Our target was a bacterial protein annotated as thymidylate synthase, possibly a single domain of it. Its site combined two kinds of surface: β-strands, whose edges can offer backbone hydrogen bonds, and neighbouring helices bearing a mix of leucines and polar or charged side chains.

The target had this sequence: MEKLDFLSLKASDLKHLKIVVSKDQIFRDLSDETVILHLGTGLYCGLNEVGAIVWAQIKESMSIQGILDMLLKEYDVDPEQCRLDLLKLLQQLADNDLIEIVNEKDS

The binder was a nanobody of 117 residues, which began as: QLQLVESGGGLVQAGGSLRLSCTASGSGYYMGWFRQGPGKEREFVAVINDLGIIWYYVDSVKGRFTISRDNAKNTLYLQMNSLKSEDTAVYYCAASKYFSTDYFDYWGKGTRVTVSS

Here is the predicted structure of the unmutated complex.
């Protein structure tokens, strides 16, 4: 299944699924936003400060749970709302071929 | 039924700037701009997600157009700088529950932008 439904993921999935940057990306950090060029589509993509922080964790190949834990530690937000917002962001990144999923159990 | 109302269109000389606005009657939508130039098919310009975290542009407006939103006002913006005659079009605000560059569920009536050389 090439397209994962992030919003349906269970807690155990969050611990075992890692997110990695797709190898077809060129990107540049610009102050408090990240600019990404998707070579296959000719579209220009940008991320705000929160999105850039999440993107930095993805570049470190973090699990979804690891990213969520970092966000909850860094920001004073409702944990369930933060989880939903993170999963929505990951879904958008995946739908636009900016990230890929790696299951740690497959190693 | 989501209502979308655009404003800010007008006549401007090449090299000039305009700022388009679109007010939505509800929240939680991915919002974007499309445009249709004379004799052309409607084309994607930009989209921004519901939280304002990620946005996309068609390559032809790179560095010239900025999409943004104010979720407290349910308002979408398009700041258009360094306008060219090829930017002449009717600009449509669009909204959807899905983040897309191709298809949106709700559309405004459009606001006309004319760039004179």
């Amino acid at each position: 299944m090439e397209k994962l439904d992030f919003l349906s993921l269970k807690a155990s999935d969050l611990k075992h699924l890692k997110i990695v940057v797709s190898k077809d990306q060129i990107f540049r950090d610009l102050s408090d936003e990240t600019v990404i060029l998707h070579l296959g589509t000719g579209l220009y993509c940008g991320l705000n400060e929160v999105g850039a922080i999440v993107w930095a964790q993805i570049k470190e190949s973090m699990s979804i749970q690891g990213i969520l834990d970092m966000l909850l530690k860094e920001y004073d937000v409702d944990p369930e709302q933060c989880r939903l917002d993170l999963l929505k962001l990951l879904q958008q990144l995946a739908d636009n071929d900016l990230i890929e999923i790696v299951n740690e159990k497959d190693s | 039924q989501l209502q979308l109302v655009e404003s800010g269109g007008g006549l401007v000389q090449a090299g000039g700037s305009l700022r388009l606005s679109c007010t939505a009657s509800g929240s939680g939508y991915y919002m974007g701009w499309f445009r249709q130039g004379p004799g052309k098919e409607r084309e994607f310009v930009a989209v921004i997600n519901d939280l304002g975290i990620i946005w996309y542009y068609v390559d032809s407006v790179k560095g010239r157009f900025t999409i943004s939103r104010d979720n407290a006002k349910n308002t979408l913006y398009l700041q258009m700088n360094s306008l060219k005659s090829e930017d002449t079009a009717v600009y449509y605000c669009a909204a959807s529950k899905y983040f897309s560059t191709d298809y949106f569920d709700y559309w405004g009536k459009g606001t006309r932008v004319t760039v004179s050389s």

Residues were numbered sequentially along each chain, not by an antibody scheme. On the target, the strand side of the site included H38 and the stretch from G42 to L47, and the helical side included D85, K88, L89, Q92, L93 and N96. Every complex was a computed model, and every binding outcome a prediction drawn from such models, with nothing measured.

Each variant was made from the best design so far, which we will call the reference, and was compared with it. The first reference was the starting nanobody, which had no reliable placement on the target.

We began with W55L, at the end of the binder's CDR2 loop, and it ranked lower. Leucine kept the position hydrophobic while giving up the broad indole ring. Since neither design settled into a trustworthy pose, there were no contacts to explain the result.

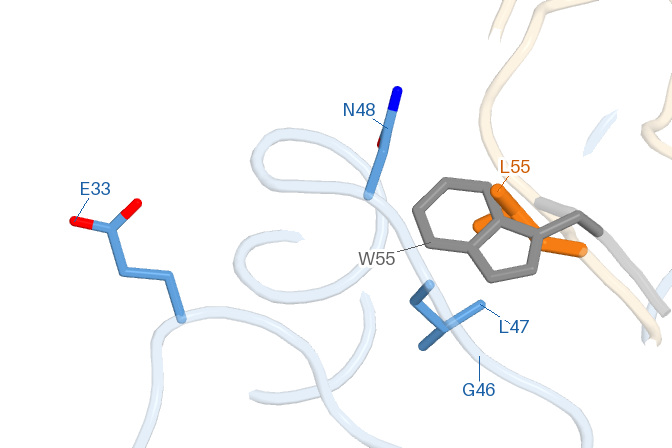
W55L near target E33, G46, L47 and N48, with the old side chain in gray, the new one in orange and target residues in blue. Each close-up shows one of several predicted models, with close polar atoms joined by dashes; only those that persist from model to model count as bonds in the text.

L51D/Y56D changed a residue within CDR2 and another in the strand just after it, and predicted binding was reduced. A leucine and an aromatic ring had both given way to small, negatively charged side chains. The pose remained uncertain, and the two effects could not be separated.

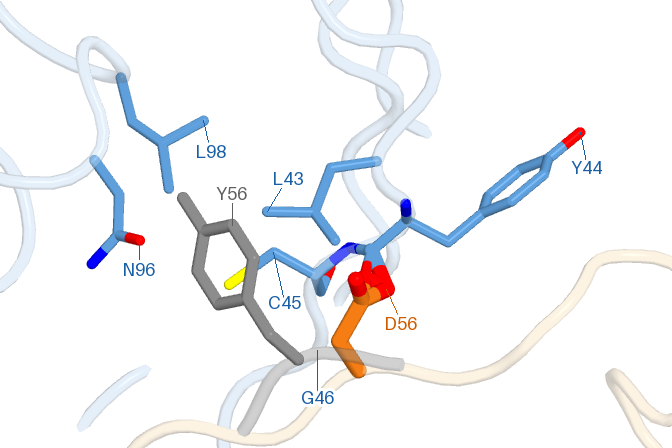
Y56D beside target L43, Y44, C45, G46, N96 and L98.

With Y56W, predicted affinity increased. The nanobody now adopted a well-defined pose, in which W56 lay against target C45 and N96, spanning the strand and helical sides of the site. The larger ring plausibly filled that space better than tyrosine had. This variant became the reference.

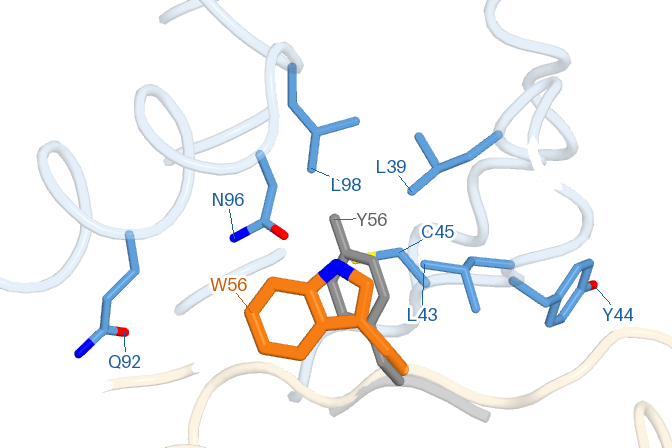
Y56W among target L39, L43, Y44, C45, Q92, N96 and L98.

At the same position, W56T ranked far lower. The ring that had rested on target C45 and N96 was gone, and the binder could no longer be placed with confidence. Threonine generally suits a strand, but it was probably too short to reach across this site.

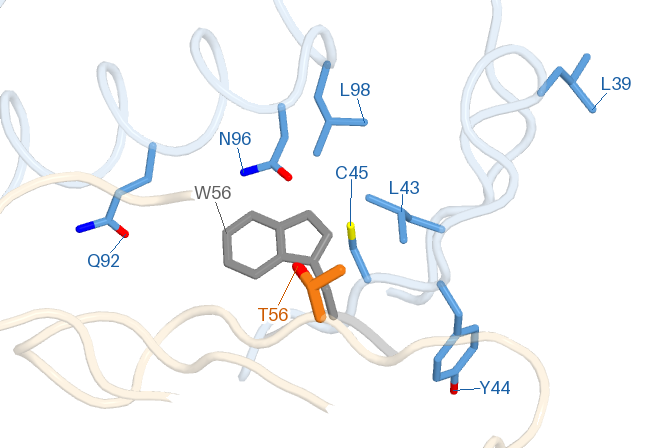
W56T, shown with target L43, Y44, C45 and N96.

D50P, in CDR2, was predicted to diminish binding. Binder D50 had formed a salt bridge with target K88, whereas proline made no lasting contact. Binder N49 also lost its hydrogen bond and packing with target Q92, and binder I53 came away from target L89, although W56 gained contact with target Q92. Both the missing charge and proline's constraint on the loop may have mattered.

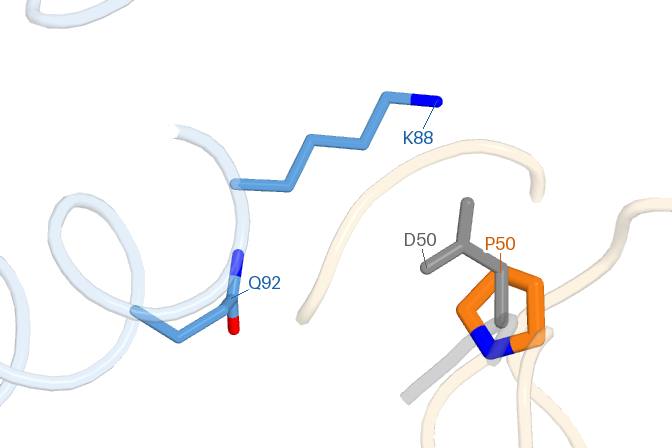
D50P next to target K88 and Q92.

Further along CDR2 came I53K/I54F, and predicted affinity decreased sharply. In the reference, I53 made a backbone hydrogen bond with target N48 and leaned on N48 and L89, while I54 nestled among target C45, L47, L89 and L93. The variant had no dependable pose. A charge beside this hydrophobic patch, a bulky ring within it, or both could have been responsible.

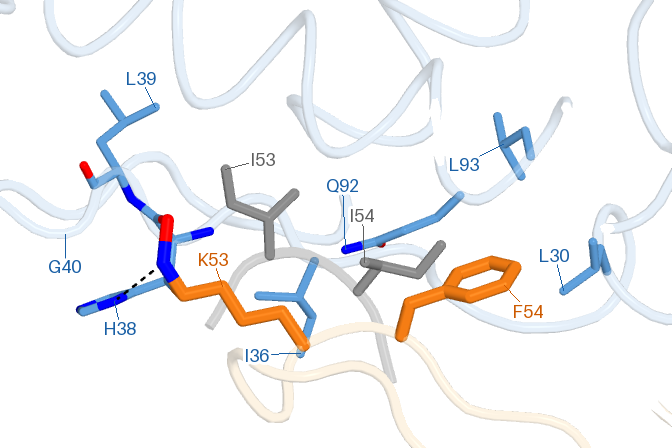
I53K/I54F with target L30, I36, H38, L39, Q92 and L93.

The single substitution I53Y ranked lower. Isoleucine's contacts with target N48 and L89 gave way to an uncertain placement. Tyrosine has plenty of nonpolar surface, so the difficulty may have been fitting a long, flat ring where a compact branch had been.

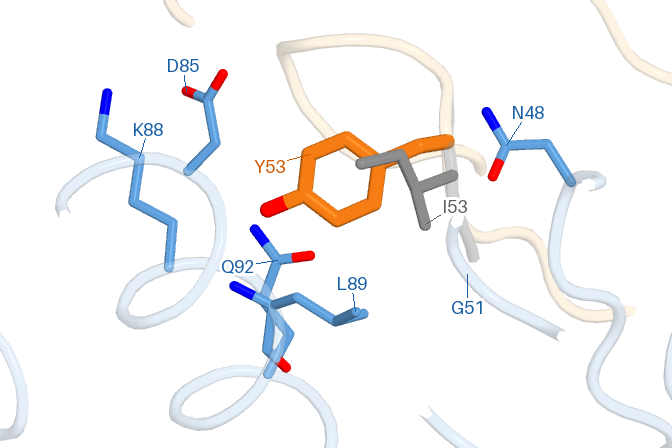
I53Y near target N48, G51, K88 and L89.

Back at position 56, W56N greatly reduced predicted binding. As with threonine, a small polar residue replaced the ring against target C45 and N96, and the defined pose disappeared. An ability to form hydrogen bonds was apparently no replacement for that broad surface.

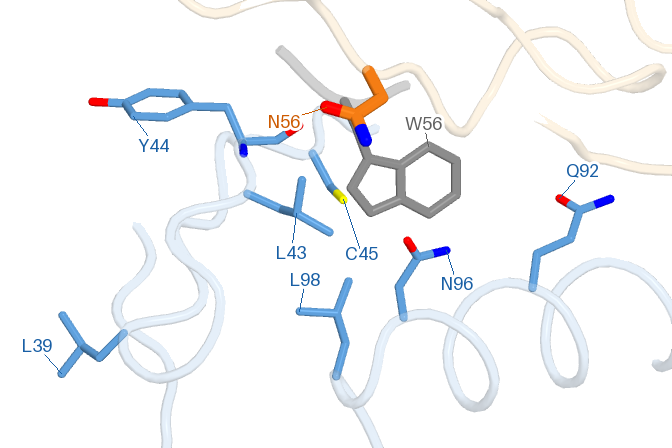
W56N alongside target L43, Y44, C45, N96 and L98.

Y30N/W55Q paired a change in CDR1 with one at the end of CDR2, and it was predicted to boost binding. Y30 had packed against target Q92 and hydrogen-bonded to it, whereas N30 only grazed it. Q55 kept the backbone hydrogen bond with target G46 but gave up tryptophan's packing on G46, L47 and N48. Binder I54 also lost contact with target C45, and binder D59 and K62 lost hydrogen bonds to target G42 and H38, respectively.

Against those losses, W56 gained packing on target H38, L43 and Y44. Perhaps shedding bulk let the binder settle with W56 better seated, though neither substitution could be credited alone. Both were carried forward with Y56W in the new reference.

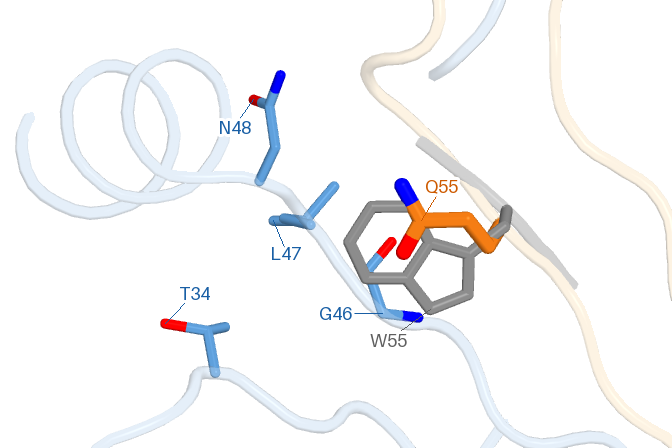
W55Q beside target T34, G46, L47 and N48.

L51D, now on its own, ranked far lower. Leucine had rested against target K88, and aspartate formed a salt bridge with that same lysine. Why might that be a poor trade? An exposed salt bridge often barely repays the cost of shedding water, and this one put a second negative charge beside binder D50, near target D85. Nonpolar packing along the lysine's stem was probably worth more.

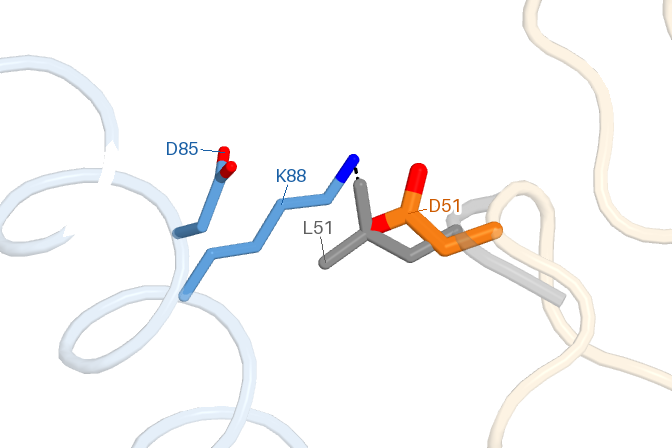
L51D with target D85 and K88.

With I54N, predicted affinity fell steeply. Isoleucine had sat against target L47, L89 and L93, and with asparagine the model found no convincing placement. The two side chains are similar in size, which pointed to polarity as the likely cause, since leucine side chains offer an amide no hydrogen-bonding partner.

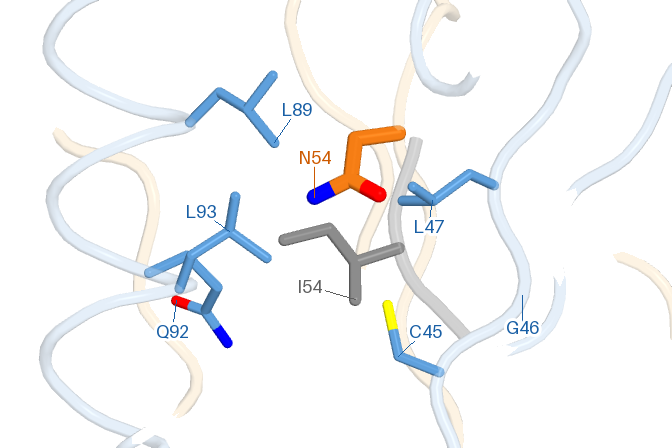
I54N among target C45, L47, L89 and L93.

Next door, I53D was predicted to diminish binding greatly. The reference used this residue both to pair with the backbone of target N48 and to cover target L89, and the variant had no reliable pose. A carboxylate was presumably costly to hold against that leucine.

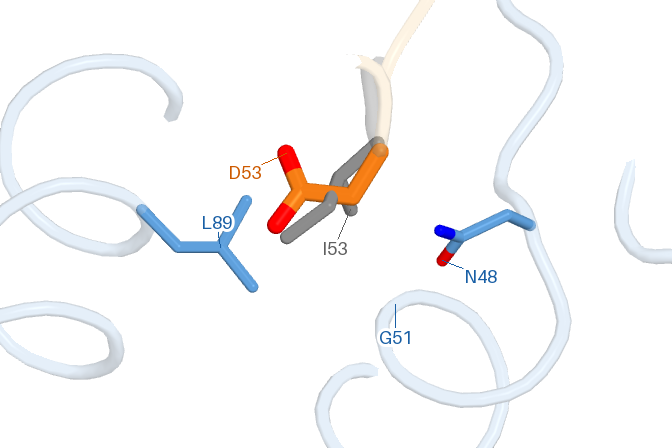
I53D near target N48, G51 and L89.

I53T also ranked lower than the reference. Here the pose survived: threonine retained the backbone hydrogen bond and packing with target N48 but lost contact with L89. Like isoleucine, threonine branches at its β-carbon, which may have preserved the local shape, while its shorter, more polar side chain left the leucine uncovered.

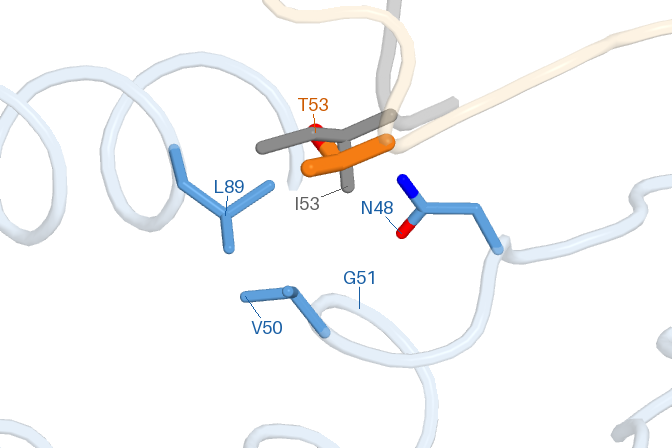
I53T beside target N48, V50, G51 and L89.

W56Y restored the original tyrosine in the current reference, and predicted binding was reduced. Tryptophan had touched target H38, L43, Y44, C45, N96 and L98, with a hydrogen bond to N96. Tyrosine kept only the packing on C45 and N96. Binder D59 regained its backbone hydrogen bond with target G42, but that apparently did not make up for the smaller ring.

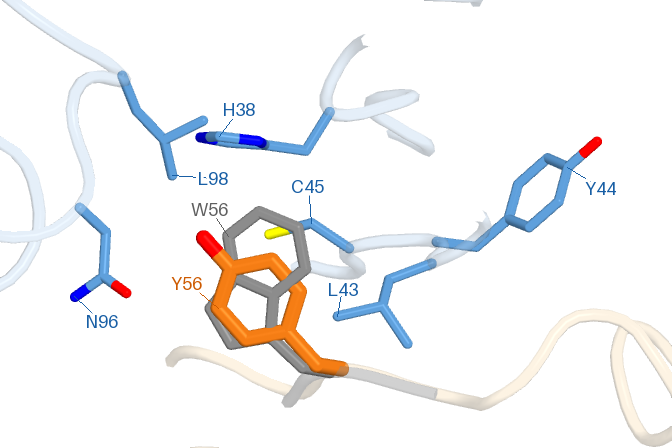
W56Y among target H38, L43, Y44, C45, N96 and L98.

Then came I53L, for which predicted affinity decreased by a large margin. Leucine has the same atoms as isoleucine, with the branch moved one carbon outward, yet the pose that had held this residue against target N48 and L89 became uncertain. Together with the threonine result, this suggested that position 53 depended on β-branched shape as well as hydrophobicity.

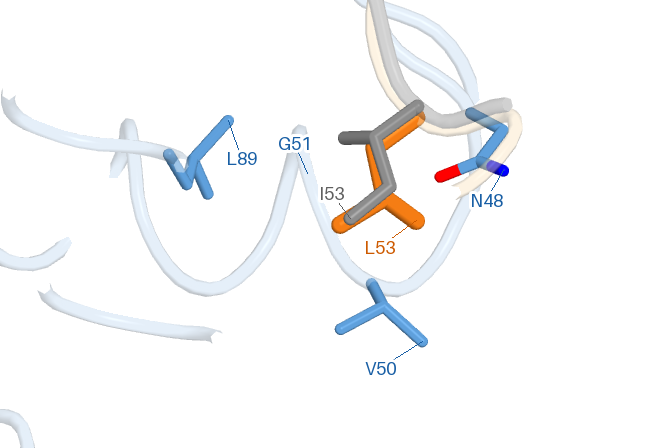
I53L with target N48, V50, G51 and L89.

T101W, in CDR3, ranked far higher. Threonine had touched only target L43, while tryptophan kept that contact and extended to T41 and N96. The indole thus reached from the strand side of the site to the helix, sharing target L43 and N96 with binder W56. That wider coverage was the likely source of the gain, and T101W joined the reference.

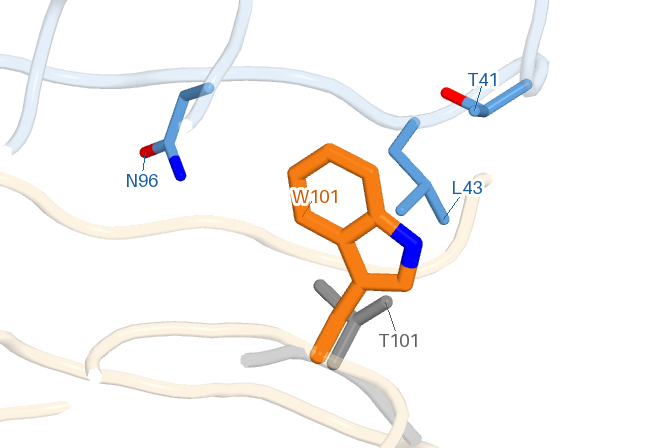
T101W next to target T41, L43 and N96.

For D50E/W101L, predicted binding was strongly reduced. Glutamate preserved the salt bridge with target K88 but lost aspartate's hydrogen bond to Q92, and L101 reached only target L43. Binder W56 lost its packing on target H38 and Y44 and its hydrogen bond to N96. New contacts, from W56 to target L39 and from binder D59 to target G42, did not compensate. The longer acid and the missing ring could each have contributed.

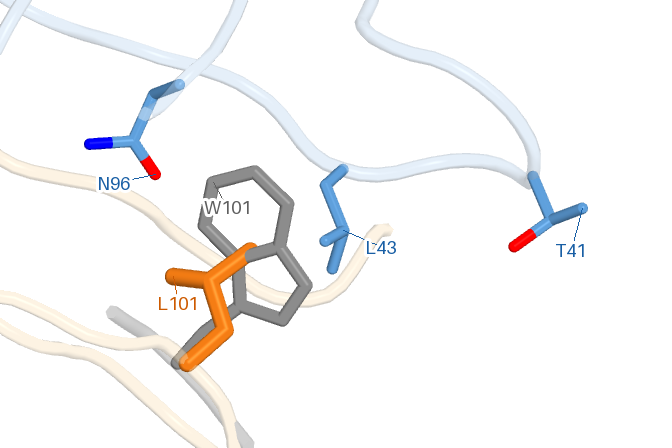
W101L beside target T41, L43 and N96.

W56Y was tried again, now with W101 present, and it ranked far lower. Tyrosine lay against target L39, C45 and N96 and even kept a hydrogen bond to N96. However, it lacked tryptophan's contacts with target H38, L43, Y44 and L98, and binder V58 came away from L43. The tryptophan in CDR3 evidently had not made the one at position 56 dispensable.

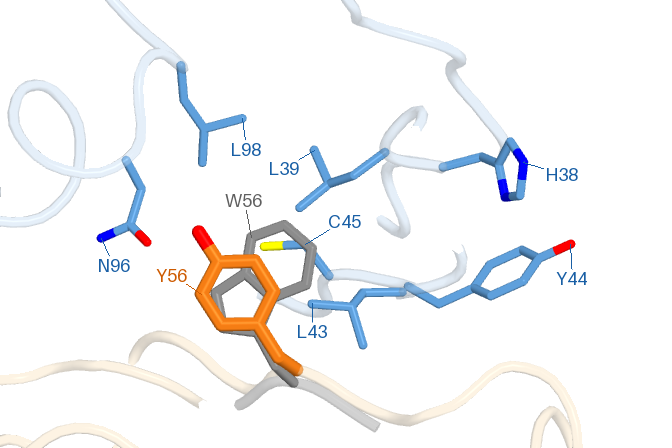
W56Y with target H38, L39, L43, Y44, C45, N96 and L98.

Y98V/W101Y changed two CDR3 residues, and predicted affinity decreased. Y98 had only brushed target D95, and valine made no persistent contact. Y101 still covered target T41 and L43 but fell short of N96. Elsewhere, binder D59 gained a hydrogen bond to target Y44, while binder V58 lost target L43. The shorter reach at 101 was a plausible cause, although an effect of Y98V could not be excluded.

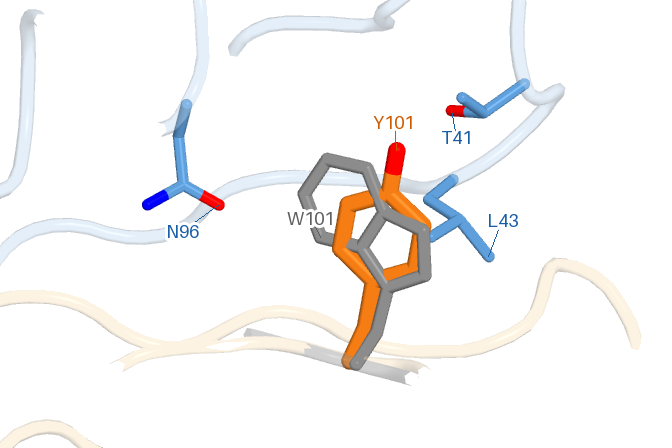
W101Y near target T41, L43 and N96.

The best design overall was therefore Y30N/W55Q/Y56W/T101W, which ranked far higher than the starting nanobody and had a confidently modelled interface.

Its sequence was: QLQLVESGGGLVQAGGSLRLSCTASGSGYNMGWFRQGPGKEREFVAVINDLGIIQWYVDSVKGRFTISRDNAKNTLYLQMNSLKSEDTAVYYCAASKYFSWDYFDYWGKGTRVTVSS

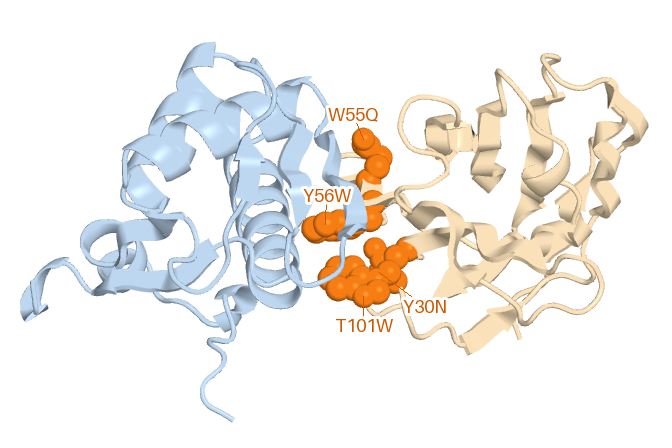
The whole final complex, with the target in pale blue, the binder in pale orange and the side chains of Y30N/W55Q/Y56W/T101W as orange spheres.

So what did this target want from a binder? The predictions favored backbone pairing along the target's strand, with binder I53, Q55 and Y57 hydrogen-bonded to target N48, G46 and Y44, respectively. Around that pairing, they favored tryptophans at binder positions 56 and 101, each spanning the space from target L43 to N96. Binder F44 and V58 added cover on L43, and binder F99 on target Q92 and N96, though those positions were never varied.

Toward the helix, the preference was for β-branched, hydrophobic isoleucine at 53, isoleucine at 54 against the target's leucines, leucine at 51 along target K88, and aspartate at 50 to engage K88 and Q92. Asparagine at 30, which hydrogen-bonded to target Q92 in the final model, and glutamine at 55 were favored as a pair.

The predictions argued against smaller side chains at 56 or 101, charged or polar residues at 51, 53 or 54, proline at 50, and even leucine or tyrosine at 53. On this surface, they generally favored keeping closely fitted nonpolar packing over trading it for a new salt bridge or hydrogen bond.